# Mutating a nanobody against an ArpU family phage transcriptional regulator

The target is an ArpU family phage transcriptional regulator, or possibly one domain of it.

Target sequence: MVLFDVSKYEVPDPKSVDIEKTKYNVGVFLSAYLPARSRVGQPREPKVTSSFSLIPPSTANTNQGEAEEILIQNEEAKEEFDYLHNLFEKGFSVIQHPFKPEITTRRKRIFYDRYILGNSIYVTAQRLHISEDLVSQESTKSIIQFASALELLKFR

Starting nanobody, numbered sequentially along the chain: EVQLLESGGGEVQPGGSLRLSCAASGFTFSRSIMSWYRQAPGKQREWVSTILPGGSTIYAESVKGRFTISRDNAKNTLYLQMSSLRAEDTAVYYCARGSPGIRSLLGGDADVWGQGTLVTVKP

Predicted complex (target, then binder):
């Protein structure tokens, strides 16, 4: 029988957590993560000079320098996204109910809809066909779990 | 030897602007998380802003919209463009390299510090 260290799965007492400051810290992380995610989903393409012109070939060399610079920027964006995405996955993976996988799935969907897609409690409740109270309660639990994994919790 | 050297501090009137620079040497600047901190007299050092290697930026609420962090990896230089300066911005400003991990994104851990440059906003 393998002994589990259940402390890594525990949610801190919600009364001890400063929810507003914790939400702020998660928001700061997401303010870096979401733009980084967007940049890699819409990579810049080098401009290809294809027009025939009497202009000397040195113009083509300028365009090649720009193309190389853009490829380097795309690689840097990918590396930054990979770093931030690894942190995101670490936080998202600990959003769970200890015993009921259907609640784990729902809590993750609520978190994603609320904080990644940016939907309100009302819109999230309508999209997922659940009550606003459930969305609100599960959003708070998901934020605490996400923040705990990333050391973003603030306590009163 | 890892070194961070700040410059650009000075006196400015309220509403004014300053640009701080930080010259980095002795490490791979382009792959480092870089931050600005500040310390007002009698207060603890506080985080101001962070920029990641790929250009993502994060700001403390007190400076958001007024300060812009940037980096020039070809020159190994970190910048802080400060505008709409207020008396509360008076502080010694420090350039810092972040330790690995999430806490460096929020100004929690820095492993290399500059000497600081004084910014004074006079009424």
């Amino acid at each position: 029988m393998v002994l589990f260290d259940v402390s890594k799965y525990e949610v801190p007492d919600p009364k001890s957590v400063d929810i507003e400051k914790t939400k702020y810290n998660v928001g700061v992380f997401l303010s870096a993560y979401l733009p980084a995610r967007s940049r890699v989903g819409q990579p810049r393409e080098p401009k290809v000079t294809s027009s025939f012109s009497l202009i000397p070939p040195s113009t083509a060399n300028t365009n090649q320098g720009e193309a190389e610079e853009i490829l380097i920027q795309n690689e840097e964006a990918k590396e930054e996204f990979d770093y931030l995405h690894n942190l995101f996955e670490k936080g998202f993976s600990v959003i769970q109910h200890p015993f009921k996988p259907e609640i784990t799935t729902r809590r993750k969907r609520i978190f994603y809809d609320r904080y990644i897609l940016g939907n309100s409690i009302y819109v999230t409740a309508q999209r997922l066909h659940i009550s606003e109270d459930l969305v609100s309660q599960e959003s708070t639990k998901s934020i605490i779990q996400f923040a705990s994994a990333l050391e973003l919790l603030k306590f009163r | 030897e890892v070194q961070l050297l700040e410059s650009g501090g000075g006196e400015v009137q309220p509403g004014g602007s300053l640009r701080l620079s930080c010259a980095a040497s002795g490490f791979t600047f382009s792959r480092s998380i870089m931050s600005w901190y500040r310390q007002a007299p009698g207060k603890q050092r506080e985080w101001v802003s962070t920029i990641l290697p790929g250009g993502s930026t994060i700001y403390a609420e007190s400076v958001k919209g007024r300060f812009t962090i940037s980096r020039d990896n070809a020159k190994n230089t970190l910048y802080l463009q400060m505008s709409s300066l207020r008396a509360e911005d008076t502080a010694v400003y420090y350039c810092a390299r972040g330790s690995p991990g999430i806490r460096s994104l929020l100004g929690g851990d820095a492993d290399v510090w500059g000497q600081g440059t004084l910014v004074t906003v006079k009424p």

All structures and binding effects here are predictions from computer-generated interfaces, not measurements.

## 1. L52->K and I58->E

Both mutations put charges into the nanobody's CDR2 loop, where L52 rests against target E80 and L84, and I58 against target V28 and A32. Our calculations indicate that the pair strongly disfavors complex formation, so the starting design remains the reference.

No reliable binding pose emerges. Burying charges against largely nonpolar side chains is probably costly, though either mutation could be responsible.

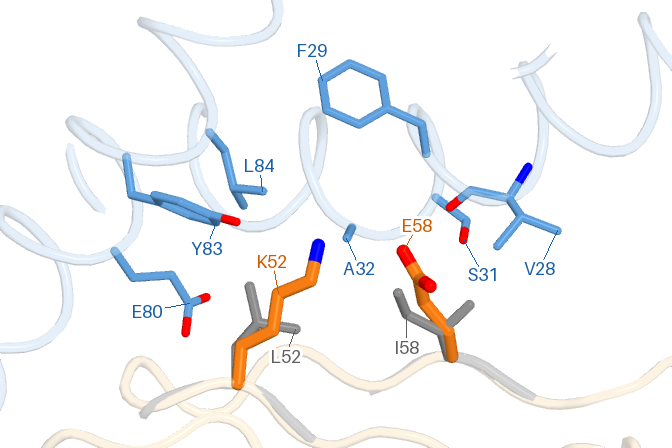
L52->K and I58->E overlaid on the reference pose, with old side chains gray, new ones orange and target residues, including V28, A32, E80 and L84, blue. Here and below, any dashes link polar atoms that lie close in one sampled model; only those that persist from model to model count as bonds in the text.

## 2. L52->N and I58->Y

Here a polar amide replaces the leucine beside target E80 and L84, and an aromatic ring replaces the isoleucine over target V28 and A32. This mutant is predicted to bind far worse than the reference.

Its placement is uncertain. Asparagine may give up nonpolar contact, and tyrosine may be too bulky for the helix surface.

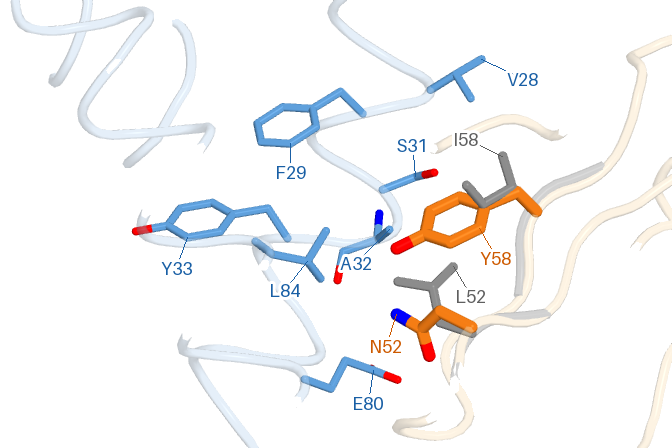
L52->N and I58->Y overlaid on the reference pose, near target V28, A32, E80 and L84.

## 3. S56->R

S56 in CDR2 sits against target A32 and hydrogen-bonds to target R39 and E80. With arginine in its place, predicted binding is much weaker than for the reference.

The new contacts cannot be assigned, but a long, positive side chain plausibly crowds the site and repels target R39.

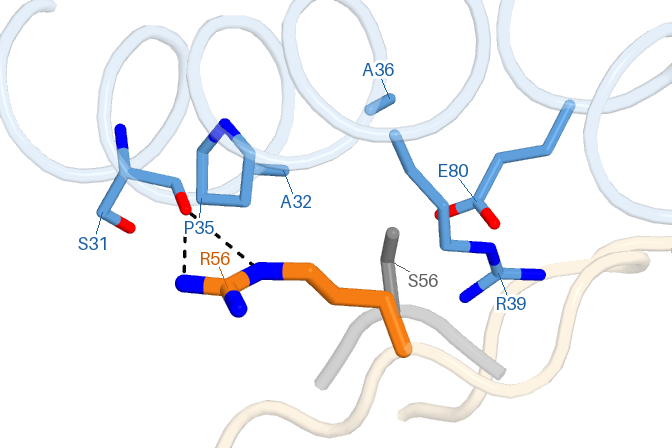
S56->R with target A32, A36, R39 and E80.

## 4. G54->H

G54 in CDR2 hydrogen-bonds through its backbone to target E80. On changing it to histidine, predicted affinity falls sharply.

The complex has no dependable geometry. Glycine allows backbone angles that other residues resist, so a side chain here may distort the turn facing target E80.

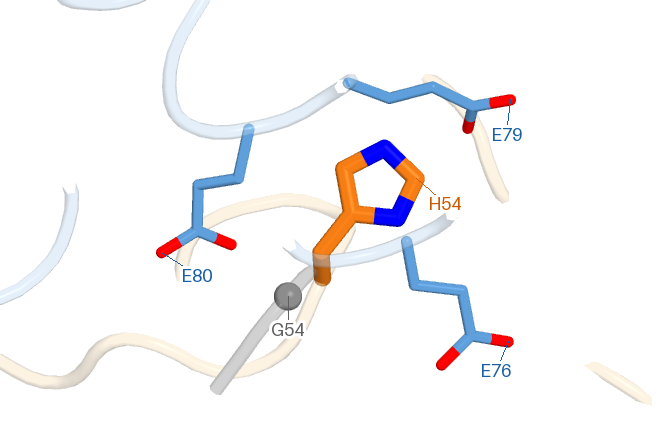
G54->H beside target E76, E79 and E80.

## 5. G101->N

G101 in CDR3 makes a backbone hydrogen bond to target Y83. Our calculations indicate that asparagine here is roughly neutral toward complex formation, and the reference is unchanged.

N101 keeps the bond, which needs no particular side chain. Nanobody I102 also reaches target L152, without evident benefit.

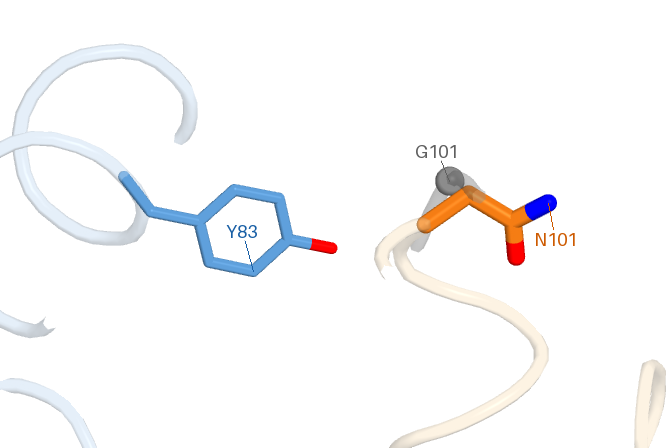
G101->N next to target Y83.

## 6. G54->N and L105->I

G54 supplies a CDR2 backbone bond to target E80, while L105 in CDR3 only grazes target F29, Y83, L84 and L87. The double mutant is expected to bind far worse than the reference.

It finds no convincing pose. Losing the glycine could be enough, as mutant 4 suggests, but this pair does not separate the two effects.

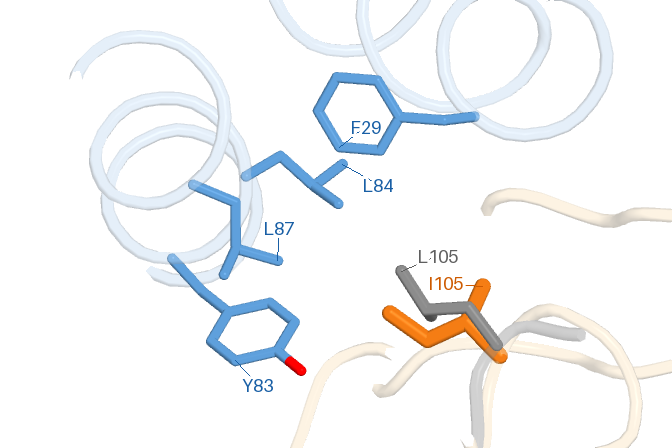
L105->I overlaid on the reference pose, among target F29, Y83, L84 and L87.

## 7. G54->K and L106->W

Lysine replaces the glycine bonded to target E80, and tryptophan replaces a CDR3 leucine lying against target N25, V28 and L152. With both in place, modelled binding is weaker than for the reference.

The arrangement of the complex is unresolved. Lysine might complement the nearby acidic residues, but a disturbed turn or an oversized tryptophan could outweigh that attraction.

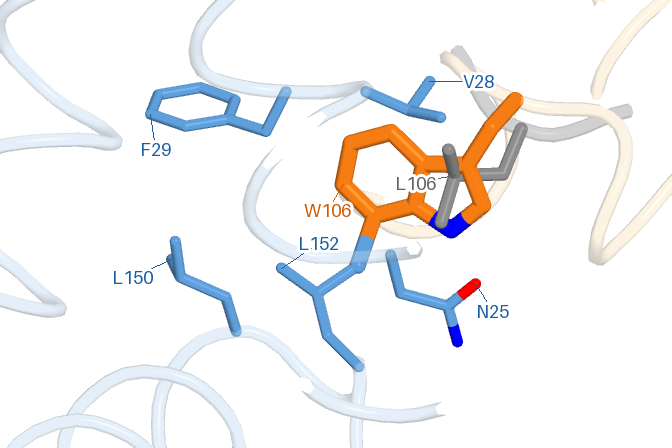
L106->W with target N25, V28, F29 and L152.

## 8. L52->H and I58->W

Rings replace both aliphatic CDR2 residues: L52, which touches target E80 and L84, and I58, which touches target V28 and A32. Computed affinity drops steeply.

No trustworthy pose is available. Together with mutants 1 and 2, this suggests that at least one of these positions needs a compact, nonpolar side chain.

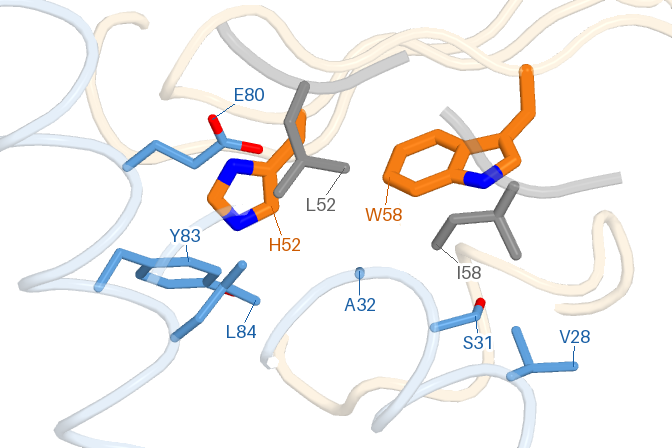
L52->H and I58->W near target V28, A32, E80 and L84.

## 9. G54->L and I102->L

G54 bonds to target E80, and I102 in CDR3 nestles against target F29 and L87. Our calculations indicate that leucine at both positions heavily disfavors complex formation.

The new contacts are unknown. Glycine loss is again a likely cause, so we learn little about leucine at 102 itself.

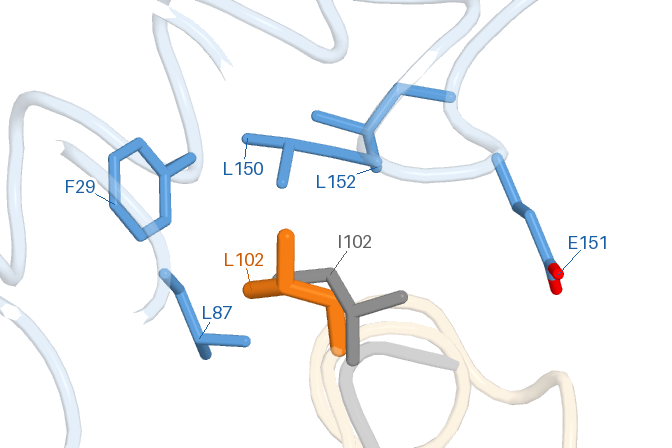
I102->L among target F29, L87, L150 and L152.

## 10. G54->Y and S56->Y

Tyrosines replace two small CDR2 residues that both bond to target E80, with S56 also meeting target A32 and R39. This mutant is predicted to bind much worse than the reference.

It cannot be placed with confidence. Two large rings probably prevent the close approach those hydrogen bonds require.

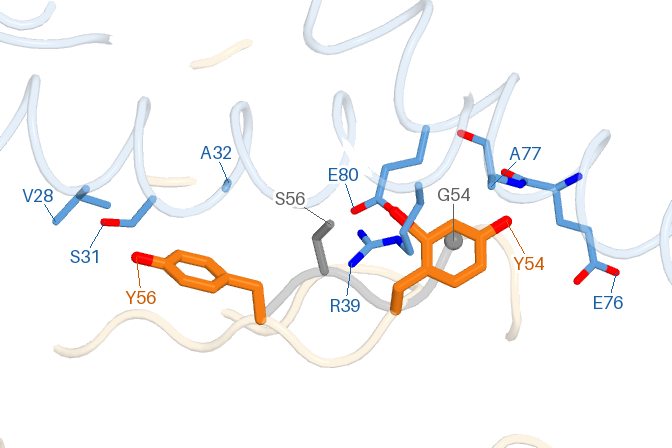
G54->Y and S56->Y with target A32, R39, E76 and E80.

## 11. S56->T and G101->N

S56 contacts target A32, R39 and E80, and the G101 backbone bonds to target Y83. With threonine and asparagine in their respective places, predicted binding is about the same as for the reference, and neither is carried forward.

All these contacts persist. Unlike arginine or tyrosine, threonine holds a hydroxyl close to the backbone, which likely preserves serine's hydrogen bonds.

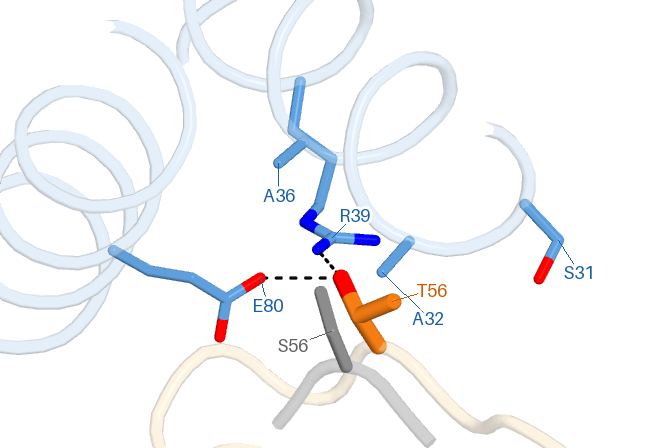
S56->T beside target A32, R39 and E80.

## 12. L105->I and G108->E

In CDR3, L105 brushes target F29, Y83, L84 and L87, while G108 has no consistent target contact. After these two mutations, predicted affinity improves, and this mutant becomes the reference.

E108 forms a salt bridge with target K154, and I105 lightly touches target V28, A32, Y83 and L84. Nanobody I102 gains target L152, while framework E61 loses its backbone bond and packing with target Y24, and G101 loses its bond to target Y83. The new charge pair is an appealing explanation, but neither mutation is tested alone.

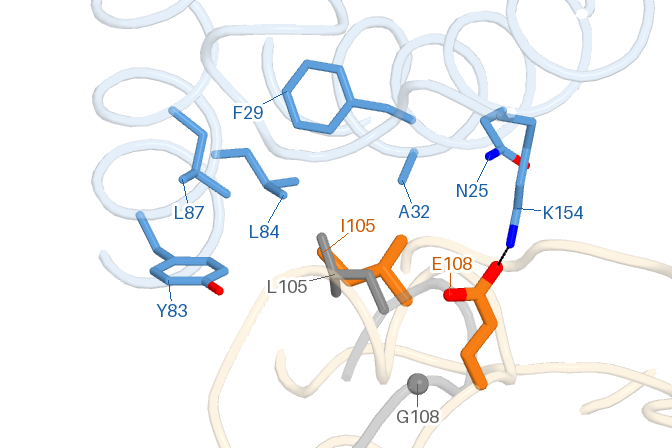
L105->I and G108->E with target A32, Y83, L84 and K154.

## 13. I102->F

In the new reference, nanobody I102 sits among target F29, L87, L150 and L152. Our calculations indicate that phenylalanine here strongly disfavors complex formation.

No clear pose results. Both side chains are hydrophobic, so the problem is probably shape: a rigid ring may not fit where isoleucine does.

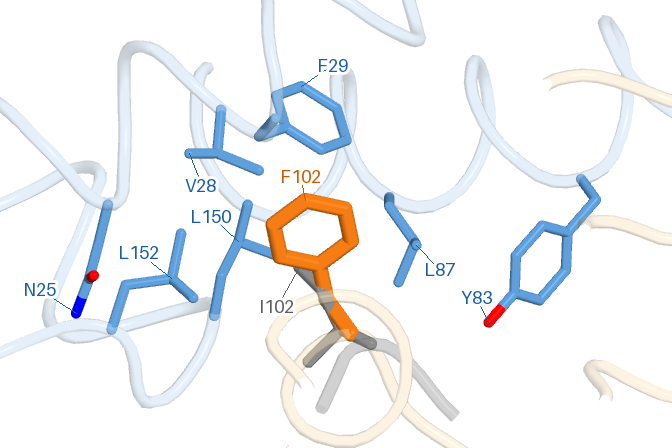
I102->F among target F29, L87, L150 and L152.

## 14. S56->R and G101->W

Nanobody S56 now touches target A32 and hydrogen-bonds to its backbone, as well as to target R39 and E80. G101 only skims target Y83. The mutant with arginine at 56 and tryptophan at 101 is expected to bind far worse than the reference.

Its geometry is unreliable. S56->R was damaging alone in mutant 3 and could explain this too, leaving the tryptophan's effect unknown.

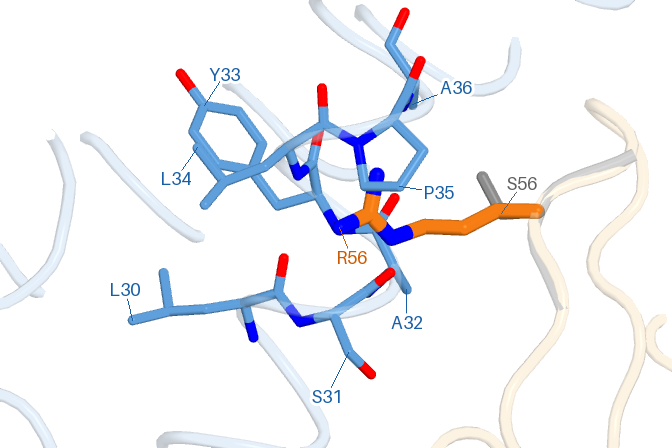
S56->R overlaid on the reference pose, near target S31, A32, P35 and A36.

## 15. L106->V

L106 in CDR3 lies against target N25, V28 and L152. With the shorter valine in place, predicted binding is stronger than for the reference. The mutation joins I105 and E108 in a new reference.

V106 keeps target V28 and L152 and trades polar N25 for nonpolar F29. Framework W47 now meets target V28, and I105 settles against target Y83. Nanobody S56 gains a backbone bond to target E80 but loses its contacts with target A32. The smaller side chain may let the whole interface seat more snugly.

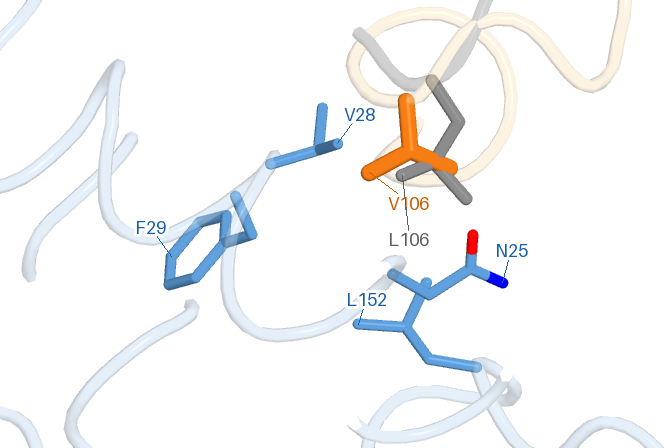
L106->V with target N25, V28, F29 and L152.

## 16. S56->T and I58->V

In CDR2, S56 hydrogen-bonds to target R39 and E80, and I58 covers target V28 and A32. With threonine at 56 and valine at 58, computed affinity improves, and the reference takes on both mutations.

T56 keeps the hydrogen bonds and restores packing against target A32. V58 retains its partners and adds target S31. One residue gains a carbon as its neighbor loses one, which may improve their joint fit. S56->T brought no evident gain in mutant 11, in a different background, and neither mutation can take sole credit here.

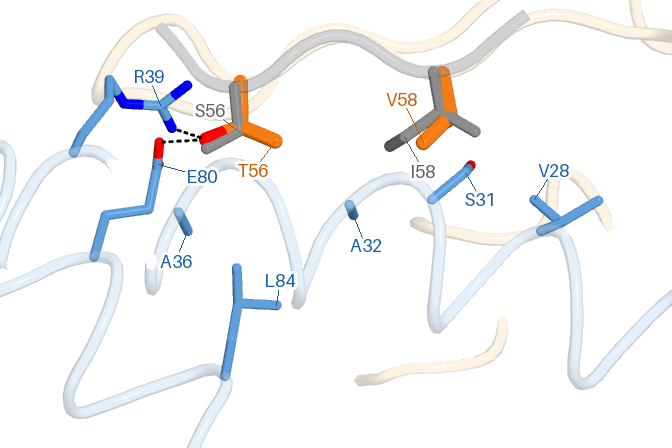
S56->T and I58->V near target V28, S31, A32, R39 and E80.

## 17. V58->I and V106->P

Nanobody V58, against target V28, S31 and A32, reverts to isoleucine, while V106, against target V28, F29 and L152, becomes proline. Our calculations indicate that the pair greatly disfavors complex formation, so the reference stands.

There is no credible pose to inspect. Earlier references accommodate I58, making proline the likelier cause: it restricts the backbone and removes an amide hydrogen, possibly reshaping CDR3.

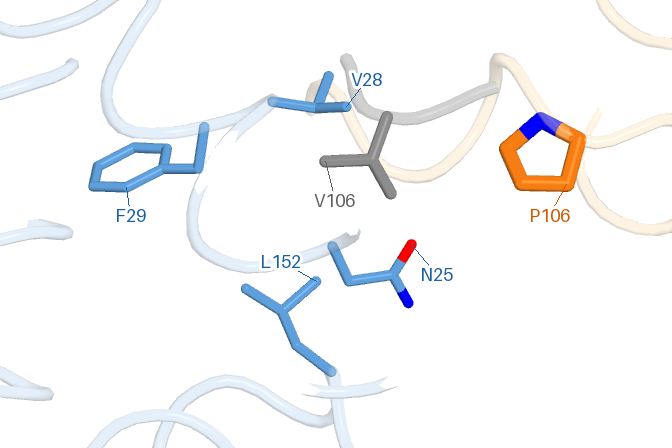
V106->P overlaid on the reference pose, beside target N25, V28, F29 and L152.

## The final design

The best design is mutant 16, carrying S56->T, I58->V, L105->I, L106->V and G108->E. It is predicted to bind far better than the starting nanobody, with a confidently modelled interface.

Final sequence: EVQLLESGGGEVQPGGSLRLSCAASGFTFSRSIMSWYRQAPGKQREWVSTILPGGTTVYAESVKGRFTISRDNAKNTLYLQMSSLRAEDTAVYYCARGSPGIRSIVGEDADVWGQGTLVTVKP

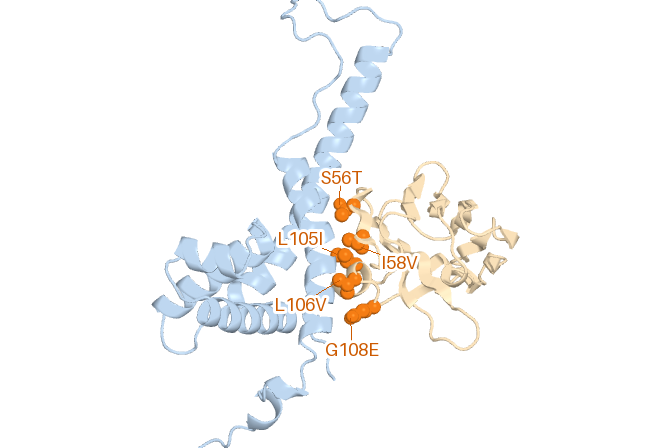
The final complex, with the target pale blue, the nanobody pale orange and side chains that differ from the start as orange spheres.

## What this target wants from a binder

Around target R39 and E80, the predictions favor a compact, hydrogen-bonding CDR2. Nanobody G54 and G55 contribute backbone bonds, and position 56 suits a small hydroxyl side chain, serine or threonine.

Across the nonpolar surface, they favor modest aliphatic residues: L52 against target E80 and L84, V58 against target V28, S31 and A32, I102 among target F29, L87, L150 and L152, and V106 against target V28, F29 and L152. Framework W47 adds contact with target V28. An acidic residue at 108, introduced together with I105, pairs with target K154 and hydrogen-bonds to target N25.

The predictions argue against replacing nanobody G54, or placing arginine at 56 or phenylalanine at 102. Charged, polar or aromatic pairs at 52 and 58 also fare poorly, as do tryptophan and proline at 106, though that evidence comes only from double mutants. Overall, they favor small adjustments in shape within the interface and a complementary charge at its edge.